The site on the HemN C-terminal domain-containing protein from Myxococcia posed a mixed chemical problem. Acidic and basic side chains lay close together, next to a helix displaying aromatic and aliphatic ones, so a binder had to cover nonpolar surface without stranding a charge or crowding it with another of the same sign. All structures and changes in binding described here were computed, and none was checked by experiment.

Target sequence: MQVHTLGAPERRMLLEMLAGERAGEDMMRVGDRFGRSDIARRLCELDMSVWADDDHLELTWEGRWVAEILASHLVRSQHRDAA

The starting design was a 94-residue minibinder: MAEEILEKIITLLKVQLKIIDDLRKVLRNLEEFLEAIEEDDEELRESLRKLIKTIRERIRSSHFFIYGLFELIEGDPELRELFEEYLEEFLEED

Here is the predicted structure of the unmutated complex.
């Protein structure tokens, strides 16, 4: 698992997909705007996402695991900052 | 001890993520099958819709279970400390 190789855009996209799954969404639509298809390609290369169809991206279990870790770390950082 | 408990919690977290992954694959196949039998048998279609709903509920339950497991870690100072050590190793790994 190569979590340390994830840039900020990739981390944000993973968190975005996790939030969608928690809200009951099946998959996330990814267009070509703002370099998002490049971010999606990199996540797929790392086995953290797969294309569910032409335009929709879905987390793998590895990607979901990383997203949960990132989400957990973010919450802990916010608690530390608030104290 | 606390280290063994954390190991079991992490295993359970990974199991739940695998369950979600597997169920989402099944769900996609069922939705495709439902489209294929659209006008042949309304009774079968209704049964499939019910099954799809049940699977979506199971996925949601797995998400709640994951949340609960993280709450368990957060609620125990020893587990919290060990998990932070685990996170450091996990985030630093090549």

In the starting model, binder helix 1 laid L13, L17 and I20 against target R64 and W65, while its R24 and R28 reached the target's acidic residues. Helix 2 paired R56 with target D26 and rested F70 on target E68 and S72. Helix 3 brought L87, F90 and L91 to a nonpolar patch that included target V3, W65 and I69. Every substitution below was made in the binder, on the best design so far.

The binder with N29->G + L87->V was predicted to be a stronger hit than the starting design. Position 29 had no steady contact before or after, and the smaller V87 still packed on target I69. Binder F90 gained contact with target V66, while I66 lost its packing on target E68. Helix 3 may have settled differently, but neither substitution could be credited alone. Both were carried forward.

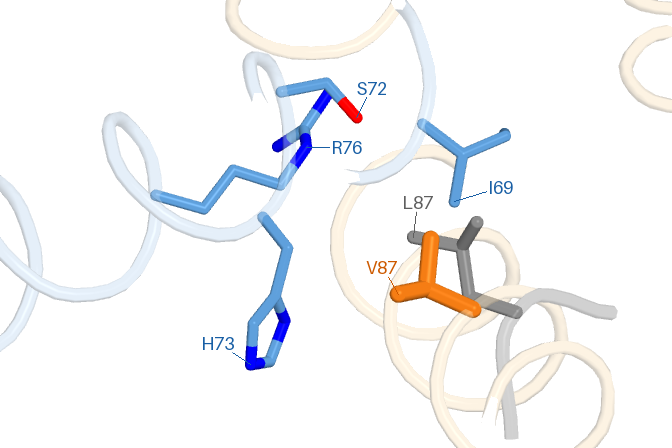
L87->V is shown with target I69, S72, H73 and R76, with the old side chain in gray, the new one in orange and target residues in blue. Each close-up shows one of several predicted models, with close polar atoms joined by dashes; the text counts only contacts that most of the models share.

Due to I73->D, the predicted interaction was severely undermined. Binder I73 had only grazed target R76, and the variant could not be placed on the target with confidence, so the contacts offered little explanation. Aspartate is charged and a poor helix former, and it may have disturbed the binder's own packing. I73 was retained.

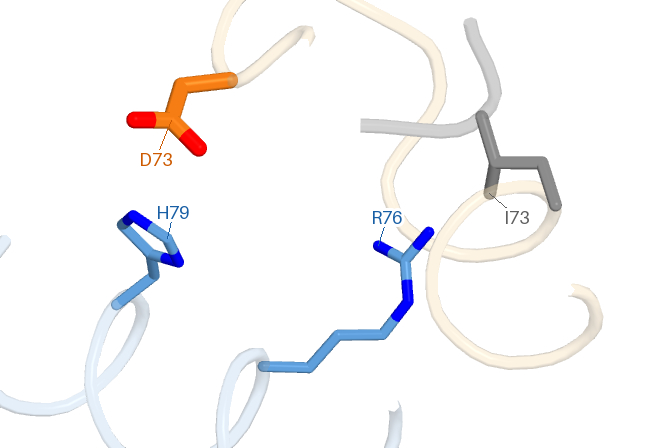
I73->D is shown near target R76 and H79, with the variant laid onto the earlier design's pose.

For M1->S + L27->R + E31->R, predicted binding showed a gain over the best design so far. Binder L27 had scarcely reached target D26, and E31 had put a like charge beside it. Both new arginines formed salt bridges with that aspartate, while position 1 stayed out of contact. Replacing repulsion with attraction was the likely benefit, even though binder D21 lost a salt bridge to target R64. All three substitutions were kept.

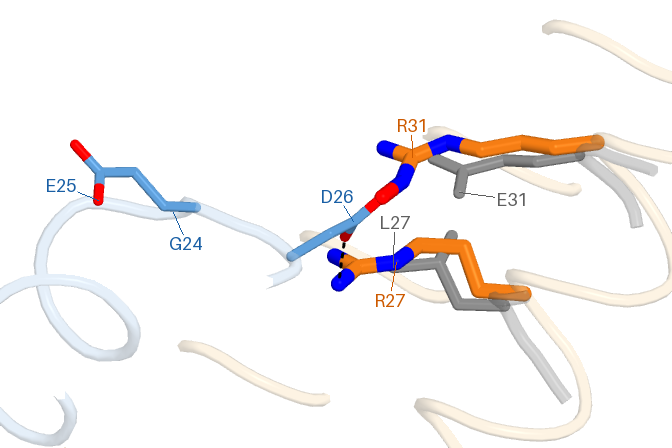
L27->R and E31->R are shown with target G24, E25 and D26.

R24->A was evaluated next, and the prediction was favorable. Binder R24 had made salt bridges with target E21 and E58 and hydrogen bonds to the backbone of E25 and D26, but it also sat near the positive target R64. Alanine made only glancing contact. With it in place, binder D21 recovered its bridge to R64, and binder R27 took up target E58 and the D26 backbone. A well-connected arginine had apparently been crowding its neighbors, and A24 was carried forward.

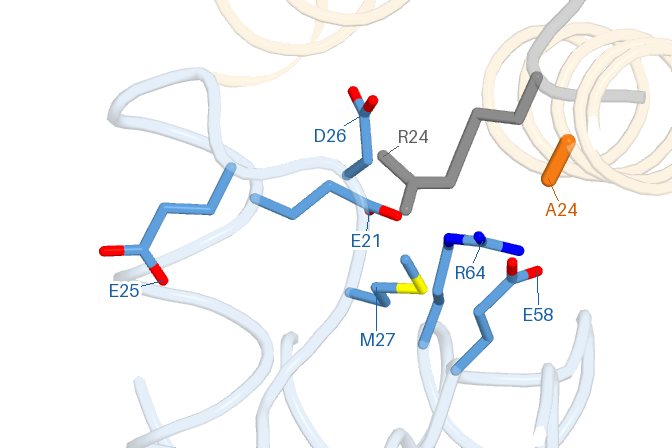
R24->A is shown with target E21, E25, D26, M27, E58 and R64.

The binder with E57->Q + F83->Y was modelled as a hit comparable to the best design so far. Position 57 made no steady contact in either form. Binder F83 had brushed target I69 and S72, whereas tyrosine packed on S72 and hydrogen-bonded to it. Such a bond may do little more than replace one to water. The pair was not kept.

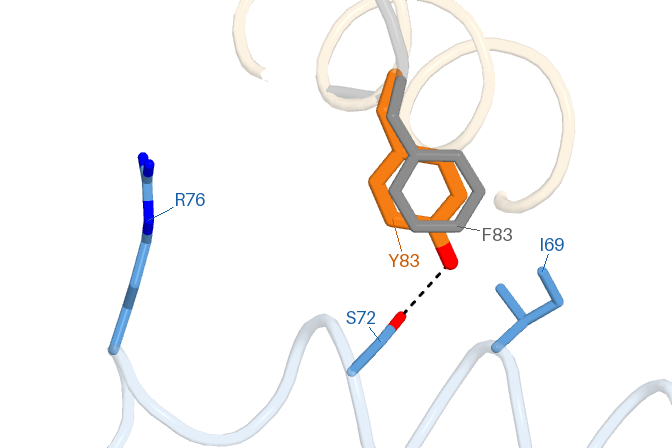
F83->Y is shown with target I69, S72 and R76.

With L17->G + E84->Y, the computed interaction was weakened. Binder L17 had packed on target W61, R64 and W65, a surface that glycine could hardly reach, and the bridge from binder D21 to R64 disappeared. Y84 still lay against target R76 but gave up the glutamate's salt bridges to target R76 and R80. Lost packing and glycine's tendency to loosen a helix were plausible causes, though the substitutions were not separated. Both were dropped.

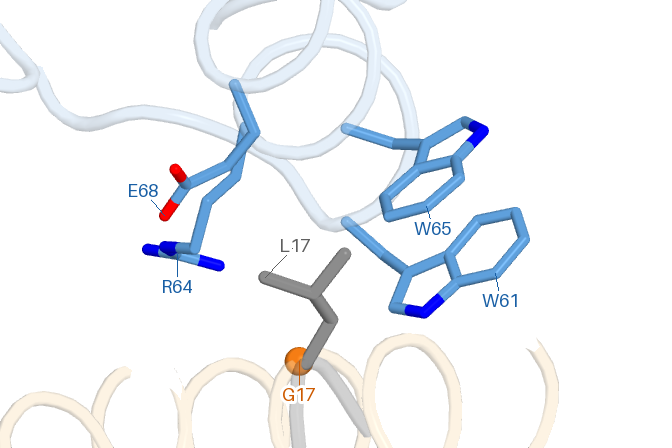
L17->G is shown with target W61, R64, W65 and E68.

Predicted binding of the K50->E variant was on a par with the best design so far. Neither side chain made steady contact with the target, which probably explained why a full charge reversal mattered so little. A backbone hydrogen bond appeared elsewhere, between binder R80 and target R76, without evident benefit. K50 stayed.

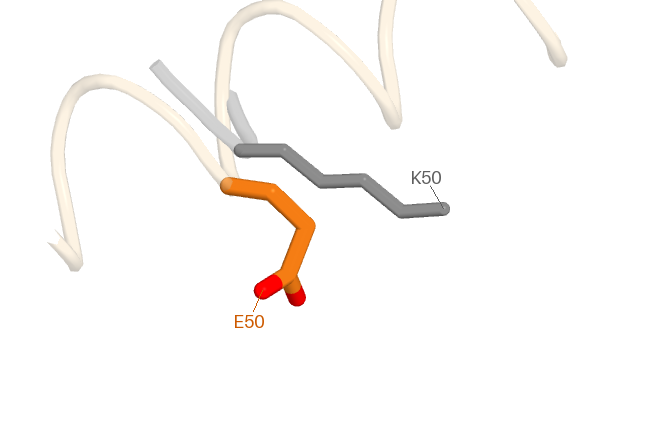
K50->E is shown, with no target residue close enough to be drawn.

For I10->L, the computed call was neutral. Binder I10 had packed on target W65, and its isomer only skimmed the ring, while binder F83 gained packing on target S72. This edge of the tryptophan contact seemed to tolerate a modest change in aliphatic shape. The substitution was not adopted.

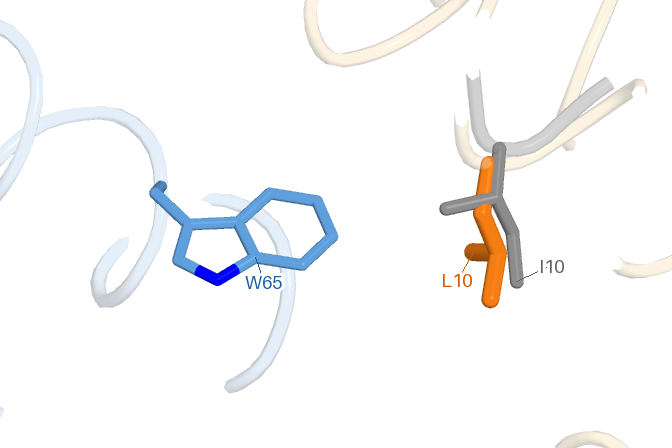
I10->L is shown with target W65.

The binder with I10->T + R60->N + H63->F was predicted to be a far weaker hit than the best design so far. Binder I10 had rested on target W65, R60 on target A23 and G24, and H63 on target E21 and R22, with a hydrogen bond to E21. The variant had no reliable modelled position, so its contacts could not be compared. Phenylalanine cannot supply that hydrogen bond and the other replacements were shorter, but any of them might have been responsible. None was kept.

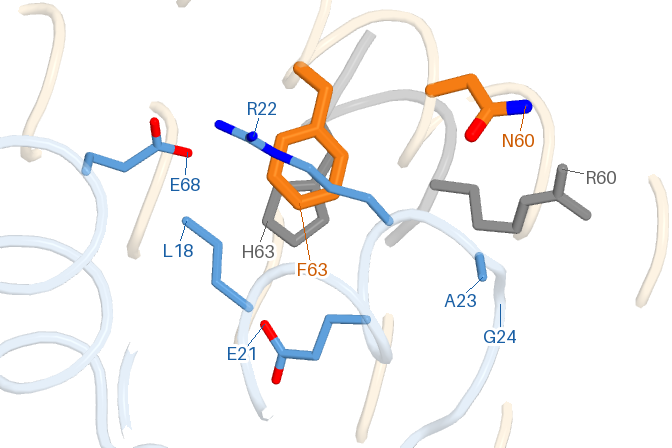
H63->F and R60->N are shown with target L18, E21, R22, A23, G24 and E68.

Due to R28->K + R31->F, the modelled interaction was undermined. Binder K28 preserved the salt bridge to target E58. F31 still packed on target D26 but lost the arginine's salt bridge to it and the contact with target M27, and binder R56 let go of target G24. An uncharged ring was probably a poor partner for the aspartate, although a cost from lysine could not be excluded. Both arginines stayed.

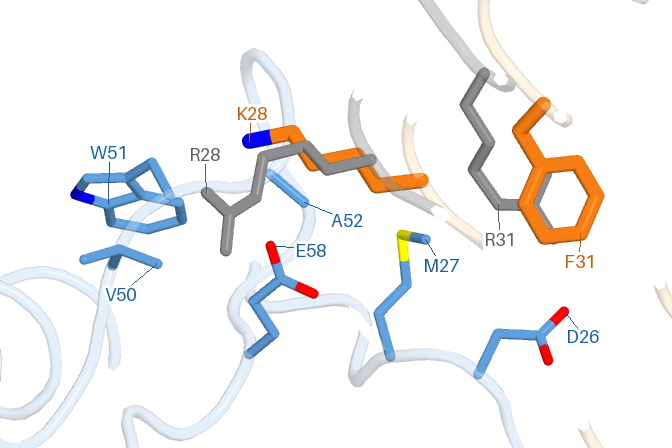
R31->F and R28->K are shown with target D26, M27, V50, W51, A52 and E58.

For R28->Y + R56->W, predicted binding showed a large loss relative to the best design so far. Binder Y28 traded the salt bridge with target E58 for packing on target M27. W56 lay across target R22, A23 and G24, without the arginine's bridge to D26 or its hydrogen bond to the G24 backbone. Binder R27 also lost its E58 bridge and its packing and backbone bond at D26. Aromatic packing apparently could not replace this polar network, and the pair was discarded.

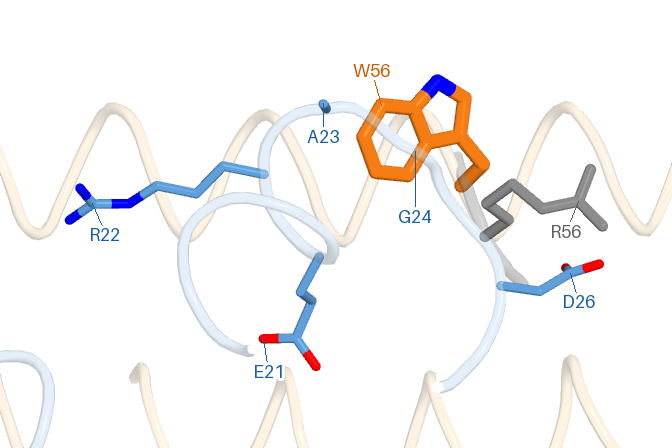
R56->W is shown with target E21, R22, A23, G24 and D26.

I52->L + L91->A was assessed, and the predicted effect was neutral. Binder I52 had been at the fringe of target D26 and L91 had packed on target H73; neither replacement held a steady contact. Binder R27 switched from target E58 to E21, and R56 left target G24. The leucine at 91 seemed dispensable in this setting, but the pair was not carried forward.

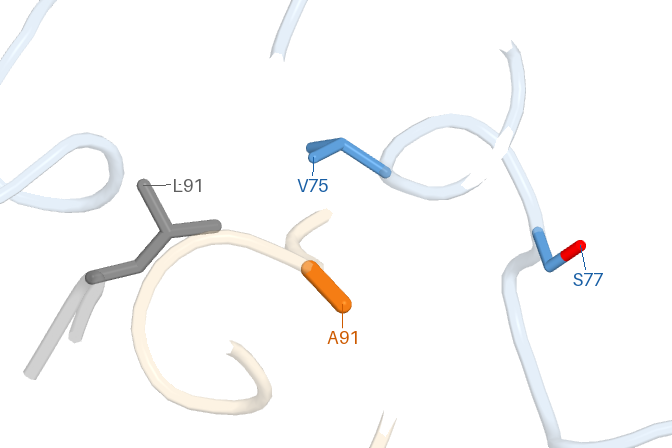
L91->A is shown near target V75 and S77, with the old binder laid onto the new pose.

The binder with F70->K + E84->Y was computed to be a stronger hit than the best design so far. Binder F70 had simply packed on target E68. Lysine kept that packing and added a salt bridge to E68 and hydrogen bonds to its backbone and to target S72, despite the nearby positive charge of target R22. Y84 again gave up salt bridges while resting on target R76, and binder F83, Y86 and E88 gained packing on the same target helix. Lysine's chemical fit was an attractive explanation, but it was not tested alone. Both substitutions were kept, and the earlier loss with Y84 now looked more attributable to G17.

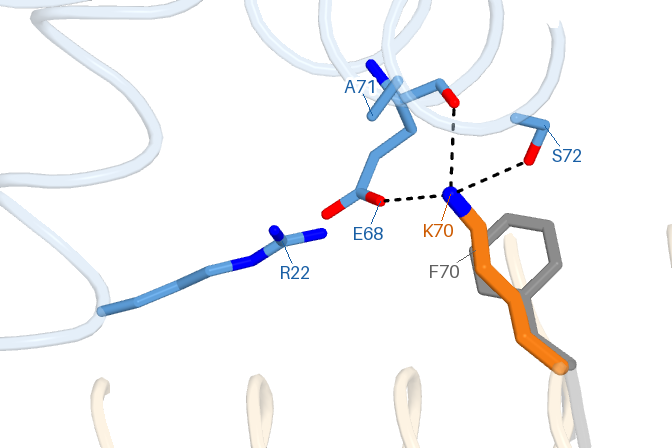
F70->K is shown with target R22, E68, A71 and S72.

With L17->A + K70->R, the predicted interaction was badly weakened. Binder A17 reached target W61 but no longer R64 or W65. R70 kept the salt bridge to target E68 and the hydrogen bond to S72, but lost the packing and backbone bond at E68. Shortening L17 had again accompanied a loss, which suggested that its bulk mattered, though arginine may also have fitted less well than lysine. Neither was adopted.

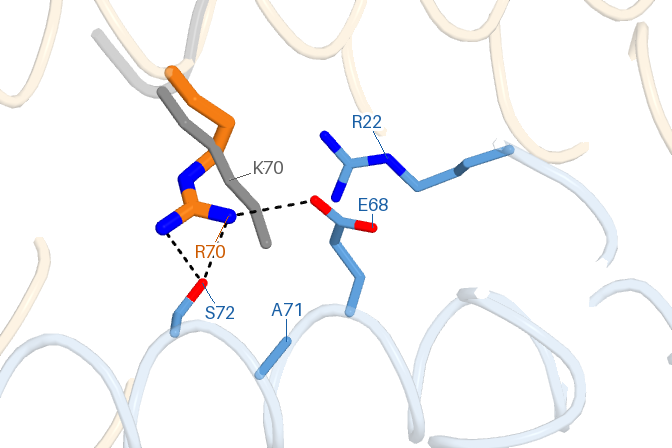
K70->R is shown with target R22, E68, A71 and S72.

Modelled binding of the I10->Y + I66->N variant fell below that of the best design so far. Binder Y10, although larger than isoleucine, made only marginal contact with target W65, and N66 lost a faint contact with target E68. Binder L17 came off target W61, and R27 lost its packing and backbone bond at target D26. Since leucine at 10 had loosened the W65 contact harmlessly, these wider shifts seemed the likelier cause. The pair was dropped.

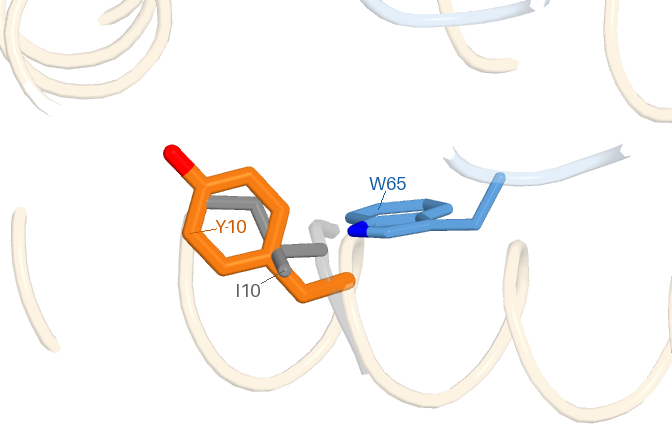
I10->Y is shown with target W65.

For L91->R + E92->K, the prediction was unfavorable. Binder R91 kept the leucine's contact with target H73 but not with I69, and position 92 stayed out of contact. Binder I10 and L13 also lost target W65, and Y86 lost I69. Alanine at 91 had been tolerated in an earlier design, so added positive charge beside a nonpolar patch was a more plausible cause than the missing leucine. Neither substitution was kept.

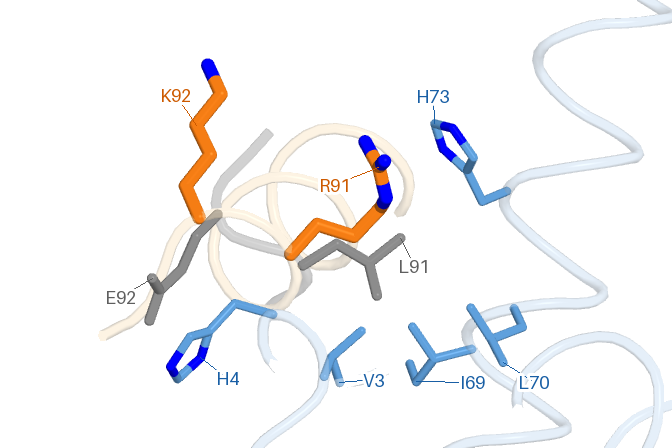
L91->R and E92->K are shown with target V3, H4, I69, L70 and H73.

The binder with H63->K + I66->A + Y84->E was expected to be a much weaker hit than the best design so far. Binder K63 made a salt bridge to target E21, but lost the histidine's packing on E21 and R22 and brought positive charge near target R64. Binder I20 and D21 both lost their contacts with R64. A66 made no steady contact, and E84 restored a bridge to target R76. Disruption around R64 may have outweighed the new ion pairs, though no single substitution was isolated. All were discarded.

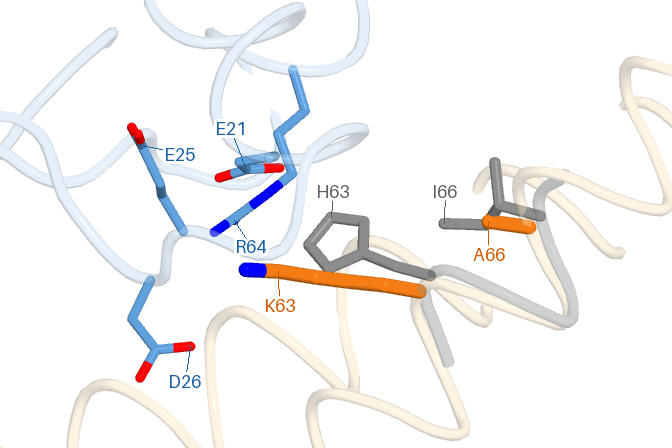
H63->K and I66->A are shown with target E21, E25, D26 and R64, with the old binder laid onto the new pose.

Due to A24->H + R28->N, the computed interaction was undermined. Binder H24 packed on target D26 and R64 and hydrogen-bonded to R64, but binder R27 lost its bond to the D26 backbone, as if crowded again. N28 reduced the salt bridge with target E58 to a hydrogen bond. Either the added bulk or the lost charge could have explained the result, and the pair was not kept.

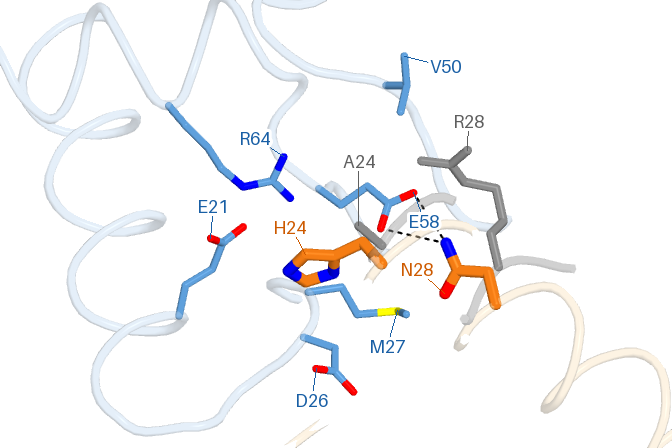
A24->H and R28->N are shown with target E21, D26, M27, V50, E58 and R64.

The best design overall was the one reached with F70->K + E84->Y, which also carried M1->S, R24->A, L27->R, N29->G, E31->R and L87->V. It was predicted to bind far better than the starting design, with a confidently modelled interface.

Its sequence: SAEEILEKIITLLKVQLKIIDDLAKVRRGLREFLEAIEEDDEELRESLRKLIKTIRERIRSSHFFIYGLKELIEGDPELRELFYEYVEEFLEED

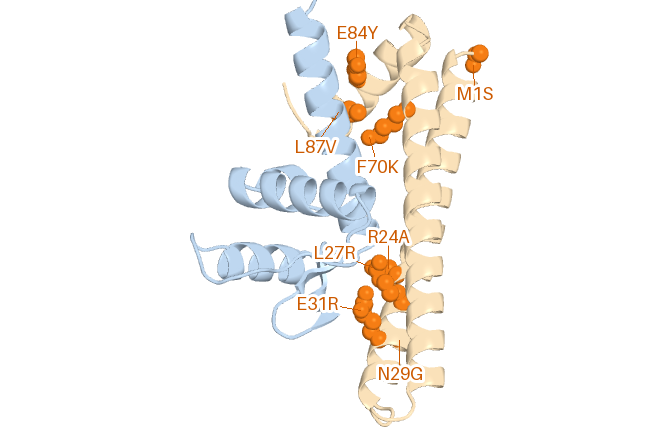
The whole final complex is shown with the target in pale blue, the binder in pale orange and side chains that differ from the start as orange spheres.

Against this target, the predictions favored arginines at binder positions 27, 28, 31 and 56, gathered around target D26 and E58, with a small residue at 24 that seemed to leave them room. They also favored keeping binder D21 paired with target R64, R60 and H63 against the target stretch from E21 to G24, and lysine at 70 against target E68 and S72. On the nonpolar side, the preferred design had a full leucine at 17 on target W61, R64 and W65, flanked by I10, L13 and I20. Its Y86, V87 and F90 covered target I69 and its neighbors, and Y84 rested on target R76. Most of these preferences came from combined substitutions or from contacts alone, so they were less certain than the single-substitution results at 24 and 73.

The predictions argued against aromatic replacements for the arginines facing the acidic patch, shortening L17, replacing H63, an aspartate at 73, and added positive charge at 91 and 92. Extra contacts were no guarantee of improvement: a side chain appeared to help most when it suited its target partner and left its neighbors free to reach theirs.